Researcher: A glutamate in a loop of the target, an AsnC family protein from Jannaschia, faces three charged side chains of our 81-residue minibinder.

The target is: MNCVFVQIRCKPATAYKVAEAIALREIHSELYSTSGEYDLLVKLYIPKDKDVGLYINDNLLDIEGIERTLTTLTFRTF

The starting binder is: SRLTKAEAREAIKRAFRKKGLDPSRYAYAPYDDEIYVYSRTDPDEEVDLTDADFGDLSEDLELLSDEEKEDGVAVLVVRLR

This is the structural model for those sequences.
């Protein structure tokens, strides 16, 4: 499986609702609130033979309150 | 019969509980008619469920992968019948 990070910027006053919605789906390895331009950081493991963009679209982007996302693919751990 | 993905997830959680494992230690990632089950905090931890652990649930759920760890993460694949 490939490790993928998704940073999520939420509409004002929606970060807790978005975080709760993600948590209830139980698809994530880790979920954090963060400072800076984005509000949440999600760590996912995605099978190598599956489309990352489609998975994120189908399982995260339908949550109300998400304004913007940034997906980071990883290639190796040290 | 057919289960929804949410019902299948809850059934997998019950299988963990019956085996004395904590279902909150795992993620349940849906793909089409499959659920990929993996450890949230330890990517090398095996997901210790077998067909015998499903019991009557094996009429509704099929264990597709009992093979080894992929590079980086051990995973169990469960298909909804």
């Amino acid at each position: 499986m490939n490790c993928v990070f998704v940073q999520i910027r939420c509409k004002p006053a929606t970060a807790y609702k978005v975080a709760e919605a993600i948590a209830l789906r139980e698809i994530h390895s880790e979920l954090y609130s963060t400072s800076g331009e984005y509000d949440l950081l999600v760590k996912l493991y995605i099978p190598k033979d599956k489309d990352v963009g489609l998975y994120i679209n189908d399982n995260l982007l339908d949550i109300e309150g998400i304004e913007r996302t940034l997906t980071t693919l990883t290639f190796r751990t040290f | 019969s057919r289960l929804t993905k949410a019902e299948a997830r809850e059934a997998i959680k019950r299988a963990f509980r019956k085996k004395g494992l904590d279902p909150s230690r795992y993620a349940y990632a849906p793909y089409d008619d499959e659920i990929y089950v993996y450890s949230r905090t330890d990517p090398d931890e095996e997901v210790d469920l077998t067909d015998a652990d499903f019991g009557d649930l094996s009429e509704d759920l099929e264990l597709l992968s009992d093979e080894e760890k992929e590079d980086g993460v051990a995973v169990l694949v469960v298909r909804l019948r």

Modeller: That is target Glu26, which forms salt bridges with binder Arg9 and Lys13 and lies near binder Glu10. All structures and binding effects here, however plausible, are computed rather than measured.

Researcher: Is the binder worse after p.Ala27Ser/p.Pro30Ala/p.Tyr31Phe/p.Arg40Lys?

Modeller: Yes, it is predicted to bind far worse. Originally, first-strand Ala27 and Pro30 touch target Ile27, Tyr31 sits among target Ile46, Pro47, Lys50 and Tyr55, and loop Arg40 hydrogen-bonds to target His28. The variant has no reliable pose, so no single mutation can be blamed.

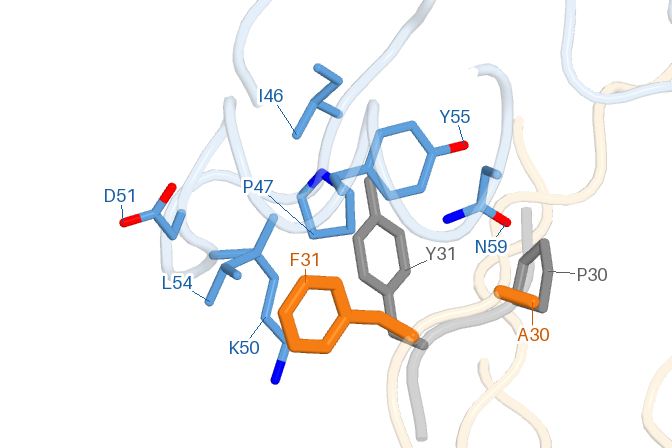
Mutations p.Tyr31Phe/p.Pro30Ala, with old side chains gray, new ones orange, and target residues, including Ile46 and Tyr55, blue. Dashes in these pictures mark polar contacts in a single prediction; the discussion ignores those that don't recur across predictions.

Researcher: Should p.Ala29Asp/p.Glu34Asp be avoided?

Modeller: Yes, predicted binding drops sharply, leaving no dependable pose. On the binder's strands, Ala29 grazes target Ile27 and Tyr55, and Glu34 grazes target Lys50. A carboxylate at 29 may suit its hydrophobic neighbours poorly.

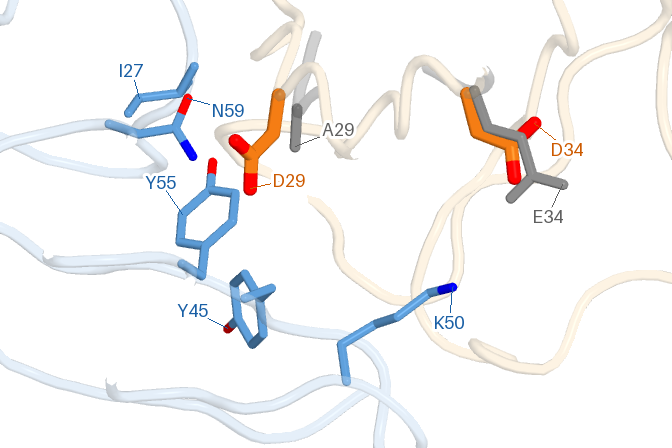
Mutations p.Ala29Asp/p.Glu34Asp, overlaid on the earlier pose, with target Ile27, Lys50 and Tyr55.

Researcher: After p.Arg40Tyr/p.Glu70Phe, does binding go down?

Modeller: Yes, steeply in the prediction, and the placement becomes uncertain. These loop residues originally hydrogen-bond to target His28 and the backbone of target Met1, respectively. Aromatic rings may be poor substitutes for such flexible, polar side chains.

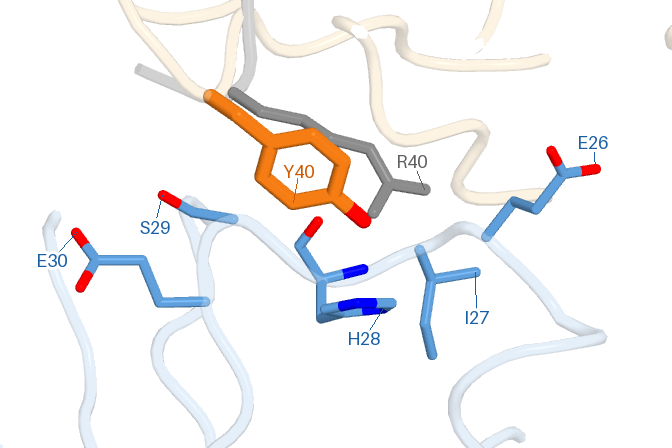
Mutation p.Arg40Tyr, overlaid on the earlier pose, with target His28 and Ser29.

Researcher: How does p.Glu10His/p.Arg40Lys affect the bound state?

Modeller: It is predicted to be destabilised. His10 removes the first helix's like charge near target Glu26. Lys40 keeps contact with target Ser29 but loses target His28, which may outweigh that relief.

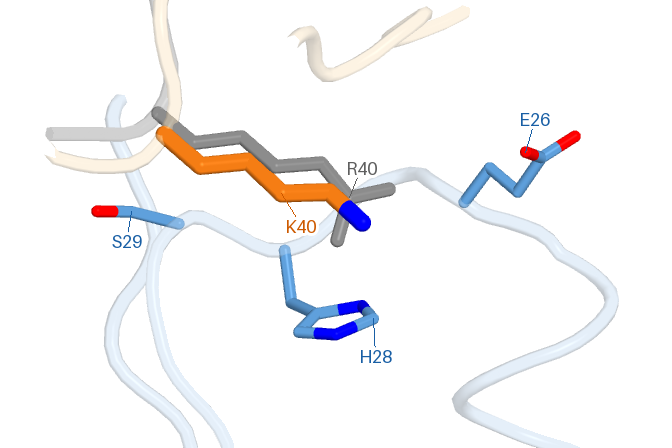
Mutation p.Arg40Lys with target Glu26, His28 and Ser29.

Researcher: Suppose p.Glu10Thr/p.Tyr28Leu were present. Would the binder be poorer?

Modeller: Yes, the prediction is poorer. Thr10 also removes the like charge, and Leu28 keeps the strand's backbone hydrogen bond to target Glu26. Although Tyr31 gains a bond to target Asp51, Ala27 leaves target Ile27 and Glu70 releases target Met1, so the cost may be indirect.

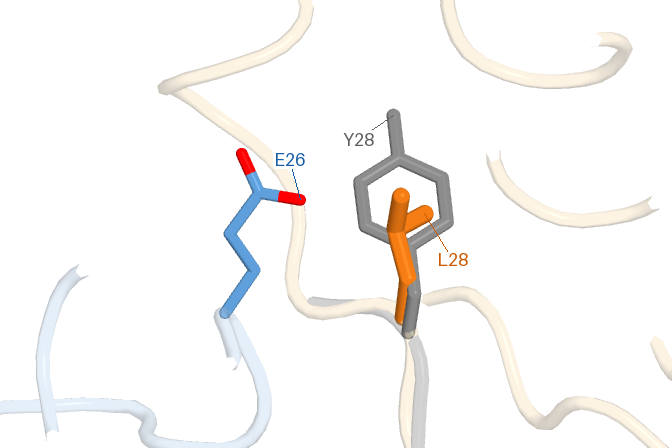
Mutation p.Tyr28Leu with target Glu26.

Researcher: Does p.Lys13Tyr/p.Val75Ile make a worse binder?

Modeller: Yes, a far worse one is predicted, without a trustworthy pose. Loop Val75 only brushes target Met1, whereas helical Lys13 makes a salt bridge with target Glu26 that tyrosine cannot replace. That seems the likelier loss.

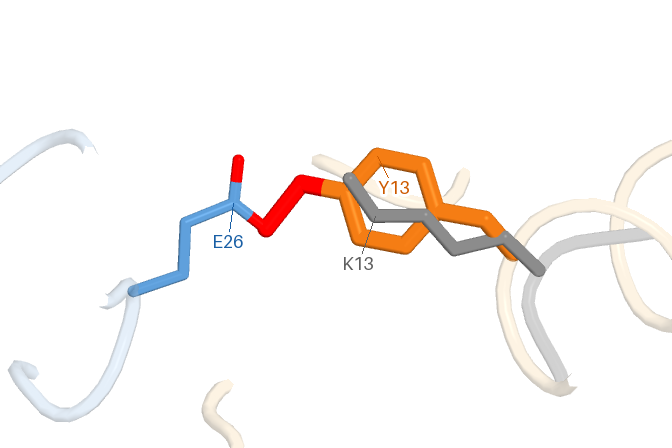
Mutation p.Lys13Tyr with target Glu26.

Researcher: Should p.Ala27Ser/p.Tyr31Trp be avoided?

Modeller: No, it boosts predicted binding and replaces the start as the best design so far. Ser27 has looser contact with target Ile27, while Trp31 trades target Ile46 and Pro47 for Leu54, keeping Lys50 and Tyr55. Binder Ala29 settles against target Pro47 and Tyr55, and Asp71 bonds to target Lys48's backbone. This repacking may outweigh hydrogen bonds lost by binder Tyr38 and Arg40.

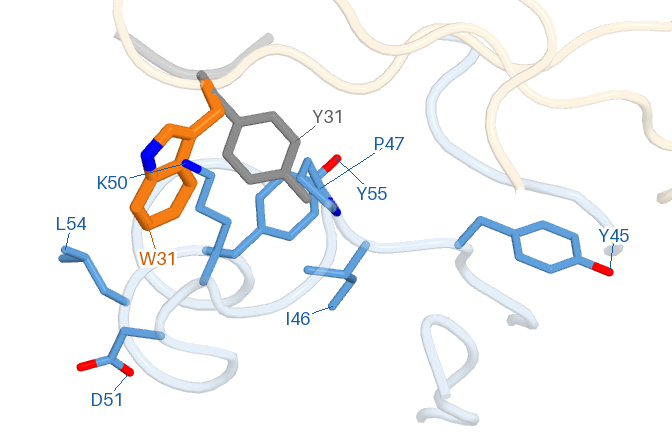
Mutation p.Tyr31Trp with target Lys50, Leu54 and Tyr55.

Researcher: Does binding fall after p.Ala29Pro/p.Asp71Tyr?

Modeller: Yes, computed binding falls greatly, and no clear pose emerges. Proline removes a backbone NH and may distort the strand where Ala29 meets target Pro47 and Tyr55. Loop Asp71's hydrogen bonds to target Asn2 and Lys48 are also at stake.

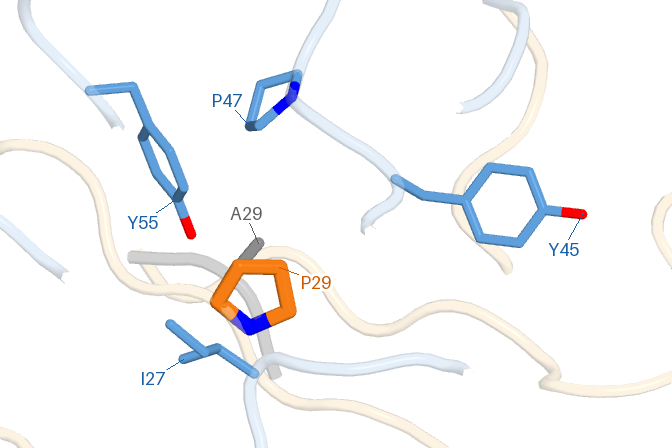
Mutation p.Ala29Pro with target Pro47 and Tyr55.

Researcher: What does p.Arg9Gln/p.Lys13Val/p.Tyr28Leu/p.Arg40Ile do to the bound state?

Modeller: It is strongly destabilised in the model, with no settled pose. Both positive partners of target Glu26 disappear, along with the Tyr28 ring resting against it and the arginine lying along target His28 and Ser29. Any of these could matter.

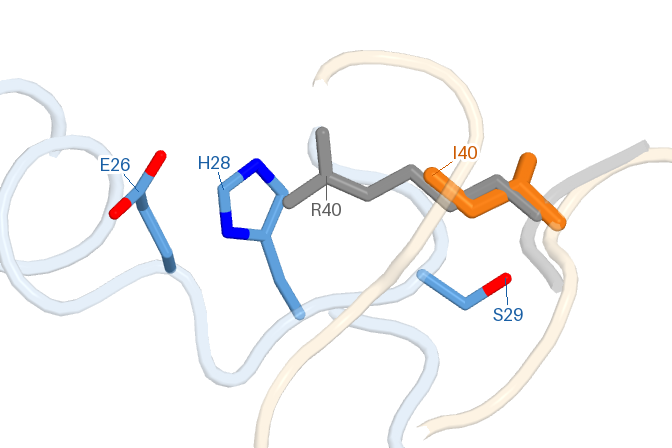
Mutation p.Arg40Ile, overlaid on the earlier pose, with target Glu26, His28 and Ser29.

Researcher: With p.Trp31Phe/p.Asp33Gly/p.Asp71Asn/p.Ala74Pro, would the binder be poorer?

Modeller: Yes, it is expected to be poorer. Phe31 exchanges target Leu54 for Ile46 and Pro47, and Asn71 exchanges target Asn2 and Lys48 for Met1. The pose shifts and binder Ala29 loses its packing. Positions 33 and 74 make no lasting contact before or after, but glycine and proline may reshape their loops.

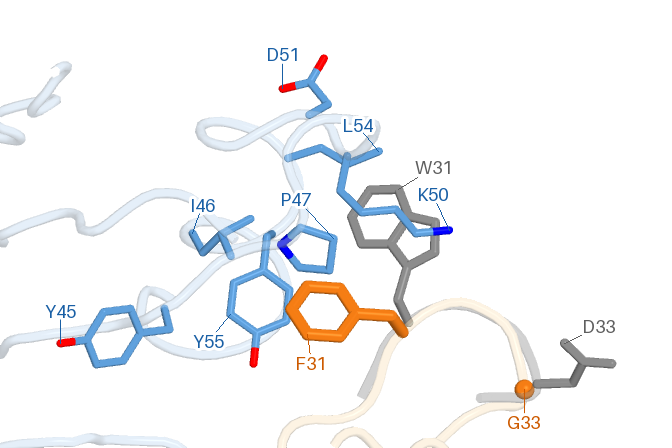
Mutations p.Trp31Phe/p.Asp33Gly with target Ile46, Pro47, Lys50 and Tyr55.

Researcher: Is p.Lys13Leu/p.Ser27Asn/p.Tyr36Trp/p.Val73Ala worse than the best design so far?

Modeller: Yes, modelled binding is worse. In a shifted pose, Asn27 hydrogen-bonds to target Ile27, and second-strand Trp36 reaches beyond target Pro47 to Asp49 and Lys50. These gains apparently cannot offset losing Lys13's salt bridge and Val73's contact with target Asn2 and Tyr45.

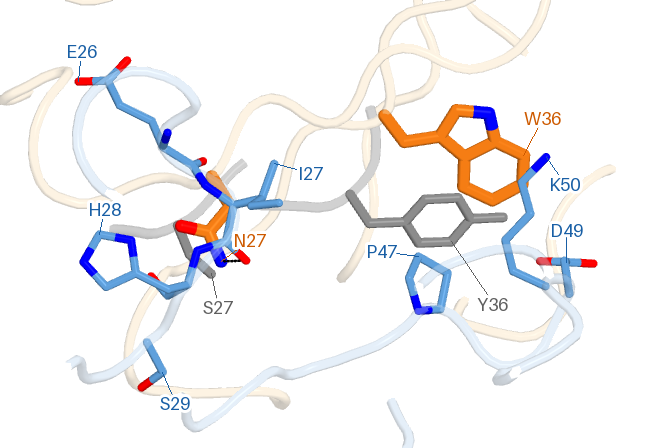
Mutations p.Ser27Asn/p.Tyr36Trp with target Ile27, Pro47, Asp49 and Lys50.

Researcher: Should I avoid p.Trp31Phe/p.Tyr38Phe/p.Glu70Asp/p.Asp71Tyr?

Modeller: No, predicted binding improves, and all four carry forward. Phe31 again leaves target Leu54 for Ile46 and Pro47, second-strand Phe38 touches target Met1 as well as Tyr45, and Asp32 pairs with target Lys50. Asp70 loses a faint contact with target Lys48, and Tyr71 gives up aspartate's hydrogen bonds, merely skimming target Met1. Hydrophobic fit may help, but Phe31 also appears in losing designs.

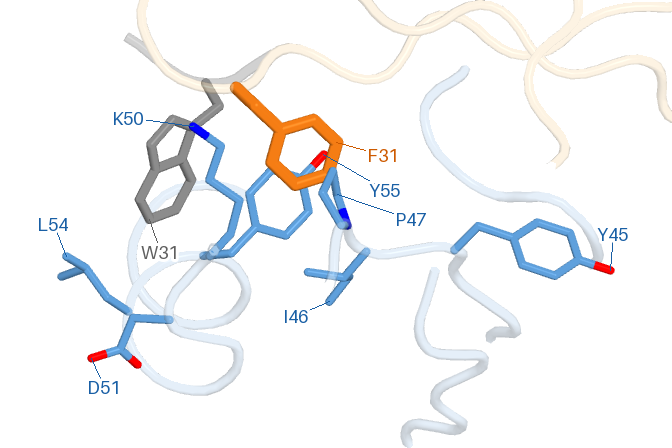
Mutation p.Trp31Phe with target Ile46, Pro47, Lys50 and Tyr55.

Researcher: After p.Asp51Glu/p.Ala74Ser, does binding go down?

Modeller: No, it goes up in the prediction, and both are kept. Neither loop position holds a target contact before or after, so direct contacts don't explain this. Elsewhere, Ser27 gains hydrogen bonds to the backbone of target Glu26 and His28, while Arg9 loses one to target Arg25.

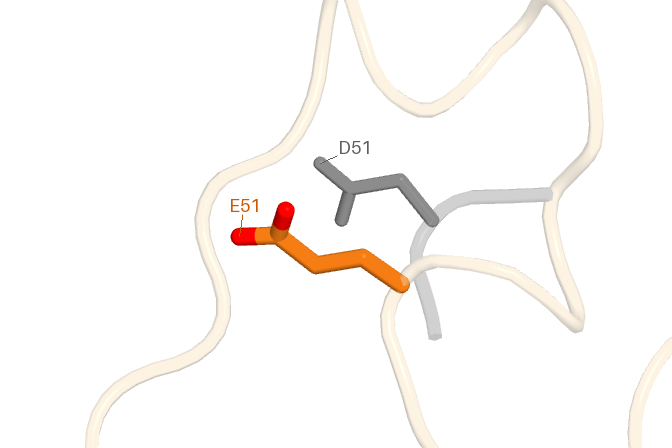
Mutation p.Asp51Glu, with no target residue near enough to draw.

Researcher: How would you characterise the impact of p.Lys13Arg/p.Tyr26Glu?

Modeller: The modelled bound state is greatly destabilised, its geometry uncertain. Binder Tyr26, on the first strand, lightly touches target Glu26, so a glutamate there may be repelled. Arg13 keeps lysine's charge, though perhaps not its salt bridge.

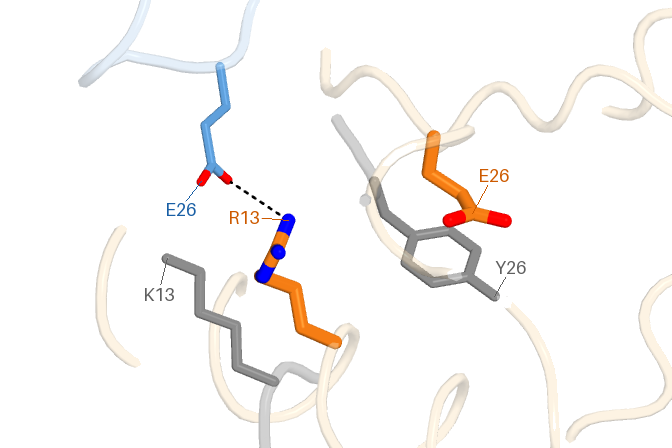
Mutations p.Lys13Arg/p.Tyr26Glu with target Glu26.

Researcher: Suppose p.Phe31Tyr/p.Asp32Glu were present. Would binding be poorer?

Modeller: Yes, far poorer by prediction. Glu32 retains the salt bridge to target Lys50, but Tyr31 loses target Ile46 and Pro47. Tyrosine reaches both in the starting design, so its hydroxyl alone is an incomplete explanation; the longer neighbour may contribute.

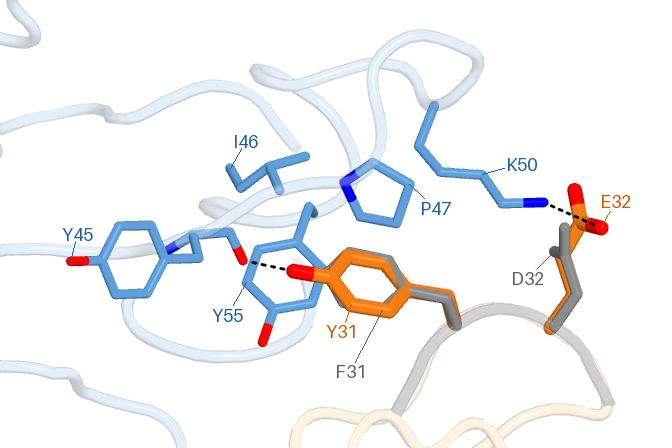
Mutations p.Phe31Tyr/p.Asp32Glu with target Ile46, Pro47, Lys50 and Tyr55.

Researcher: Is the binder worse after p.Phe38Val/p.Asp70Glu?

Modeller: Yes, predicted binding is much worse. In the best design so far, Phe38 spans target His28, Ser29 and Tyr45; valine, probably too small, reaches only Tyr45. Glu70 keeps Asp70's salt bridge to target Lys48 but not its bond to target Met1. Binder Ser27's hydrogen bonds also disappear.

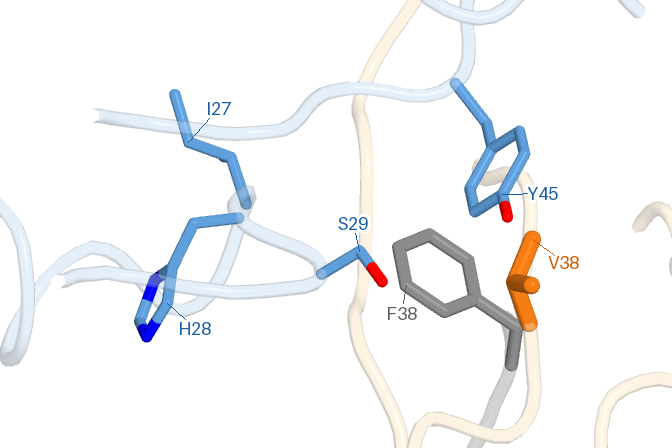
Mutation p.Phe38Val with target His28, Ser29 and Tyr45.

Researcher: Which design is best overall?

Modeller: The one carrying p.Ala27Ser/p.Tyr31Phe/p.Tyr38Phe/p.Asp51Glu/p.Glu70Asp/p.Asp71Tyr/p.Ala74Ser, predicted to bind far better than the start, with a confidently modelled interface.

Its sequence is: SRLTKAEAREAIKRAFRKKGLDPSRYSYAPFDDEIYVFSRTDPDEEVDLTEADFGDLSEDLELLSDEEKDYGVSVLVVRLR

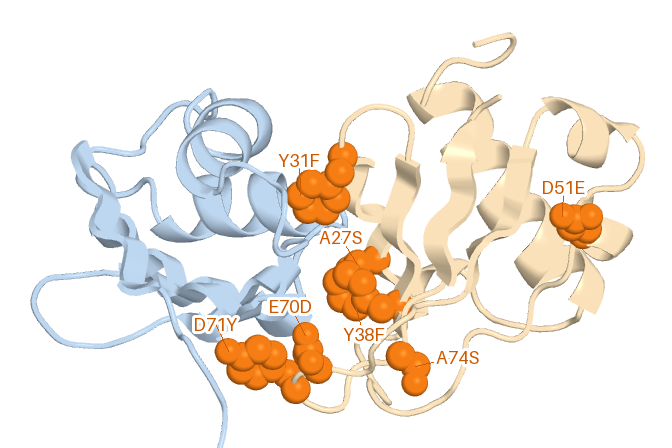
The final complex, with the target pale blue, the binder pale orange, and side chains differing from the start as orange spheres.

Researcher: What does this target want from a binder?

Modeller: The predictions favor meeting target Glu26 with a positive Lys13, a small hydrogen-bonding Ser27 and Tyr28's backbone. They favor a small Ala29 against target Ile27, an aromatic Phe31 among target Ile46, Pro47, Lys50 and Tyr55, and Phe38's ring and Arg40's long side chain along target His28 and Ser29.

Around these, acidic Asp32 and Asp70 pair with target Lys50 and Lys48, Tyr36 covers target Met1 and Pro47, and Val73 meets target Tyr45. In this design, Tyr71 lies against target Asn2, Cys3, Arg76 and Thr77 and hydrogen-bonds to target Thr74.

The predictions discourage replacing binder Lys13 or Arg40, putting aspartate or proline at 29, adding an acid at 26, or shrinking 38. Every design combines mutations, so each of these preferences remains an inference.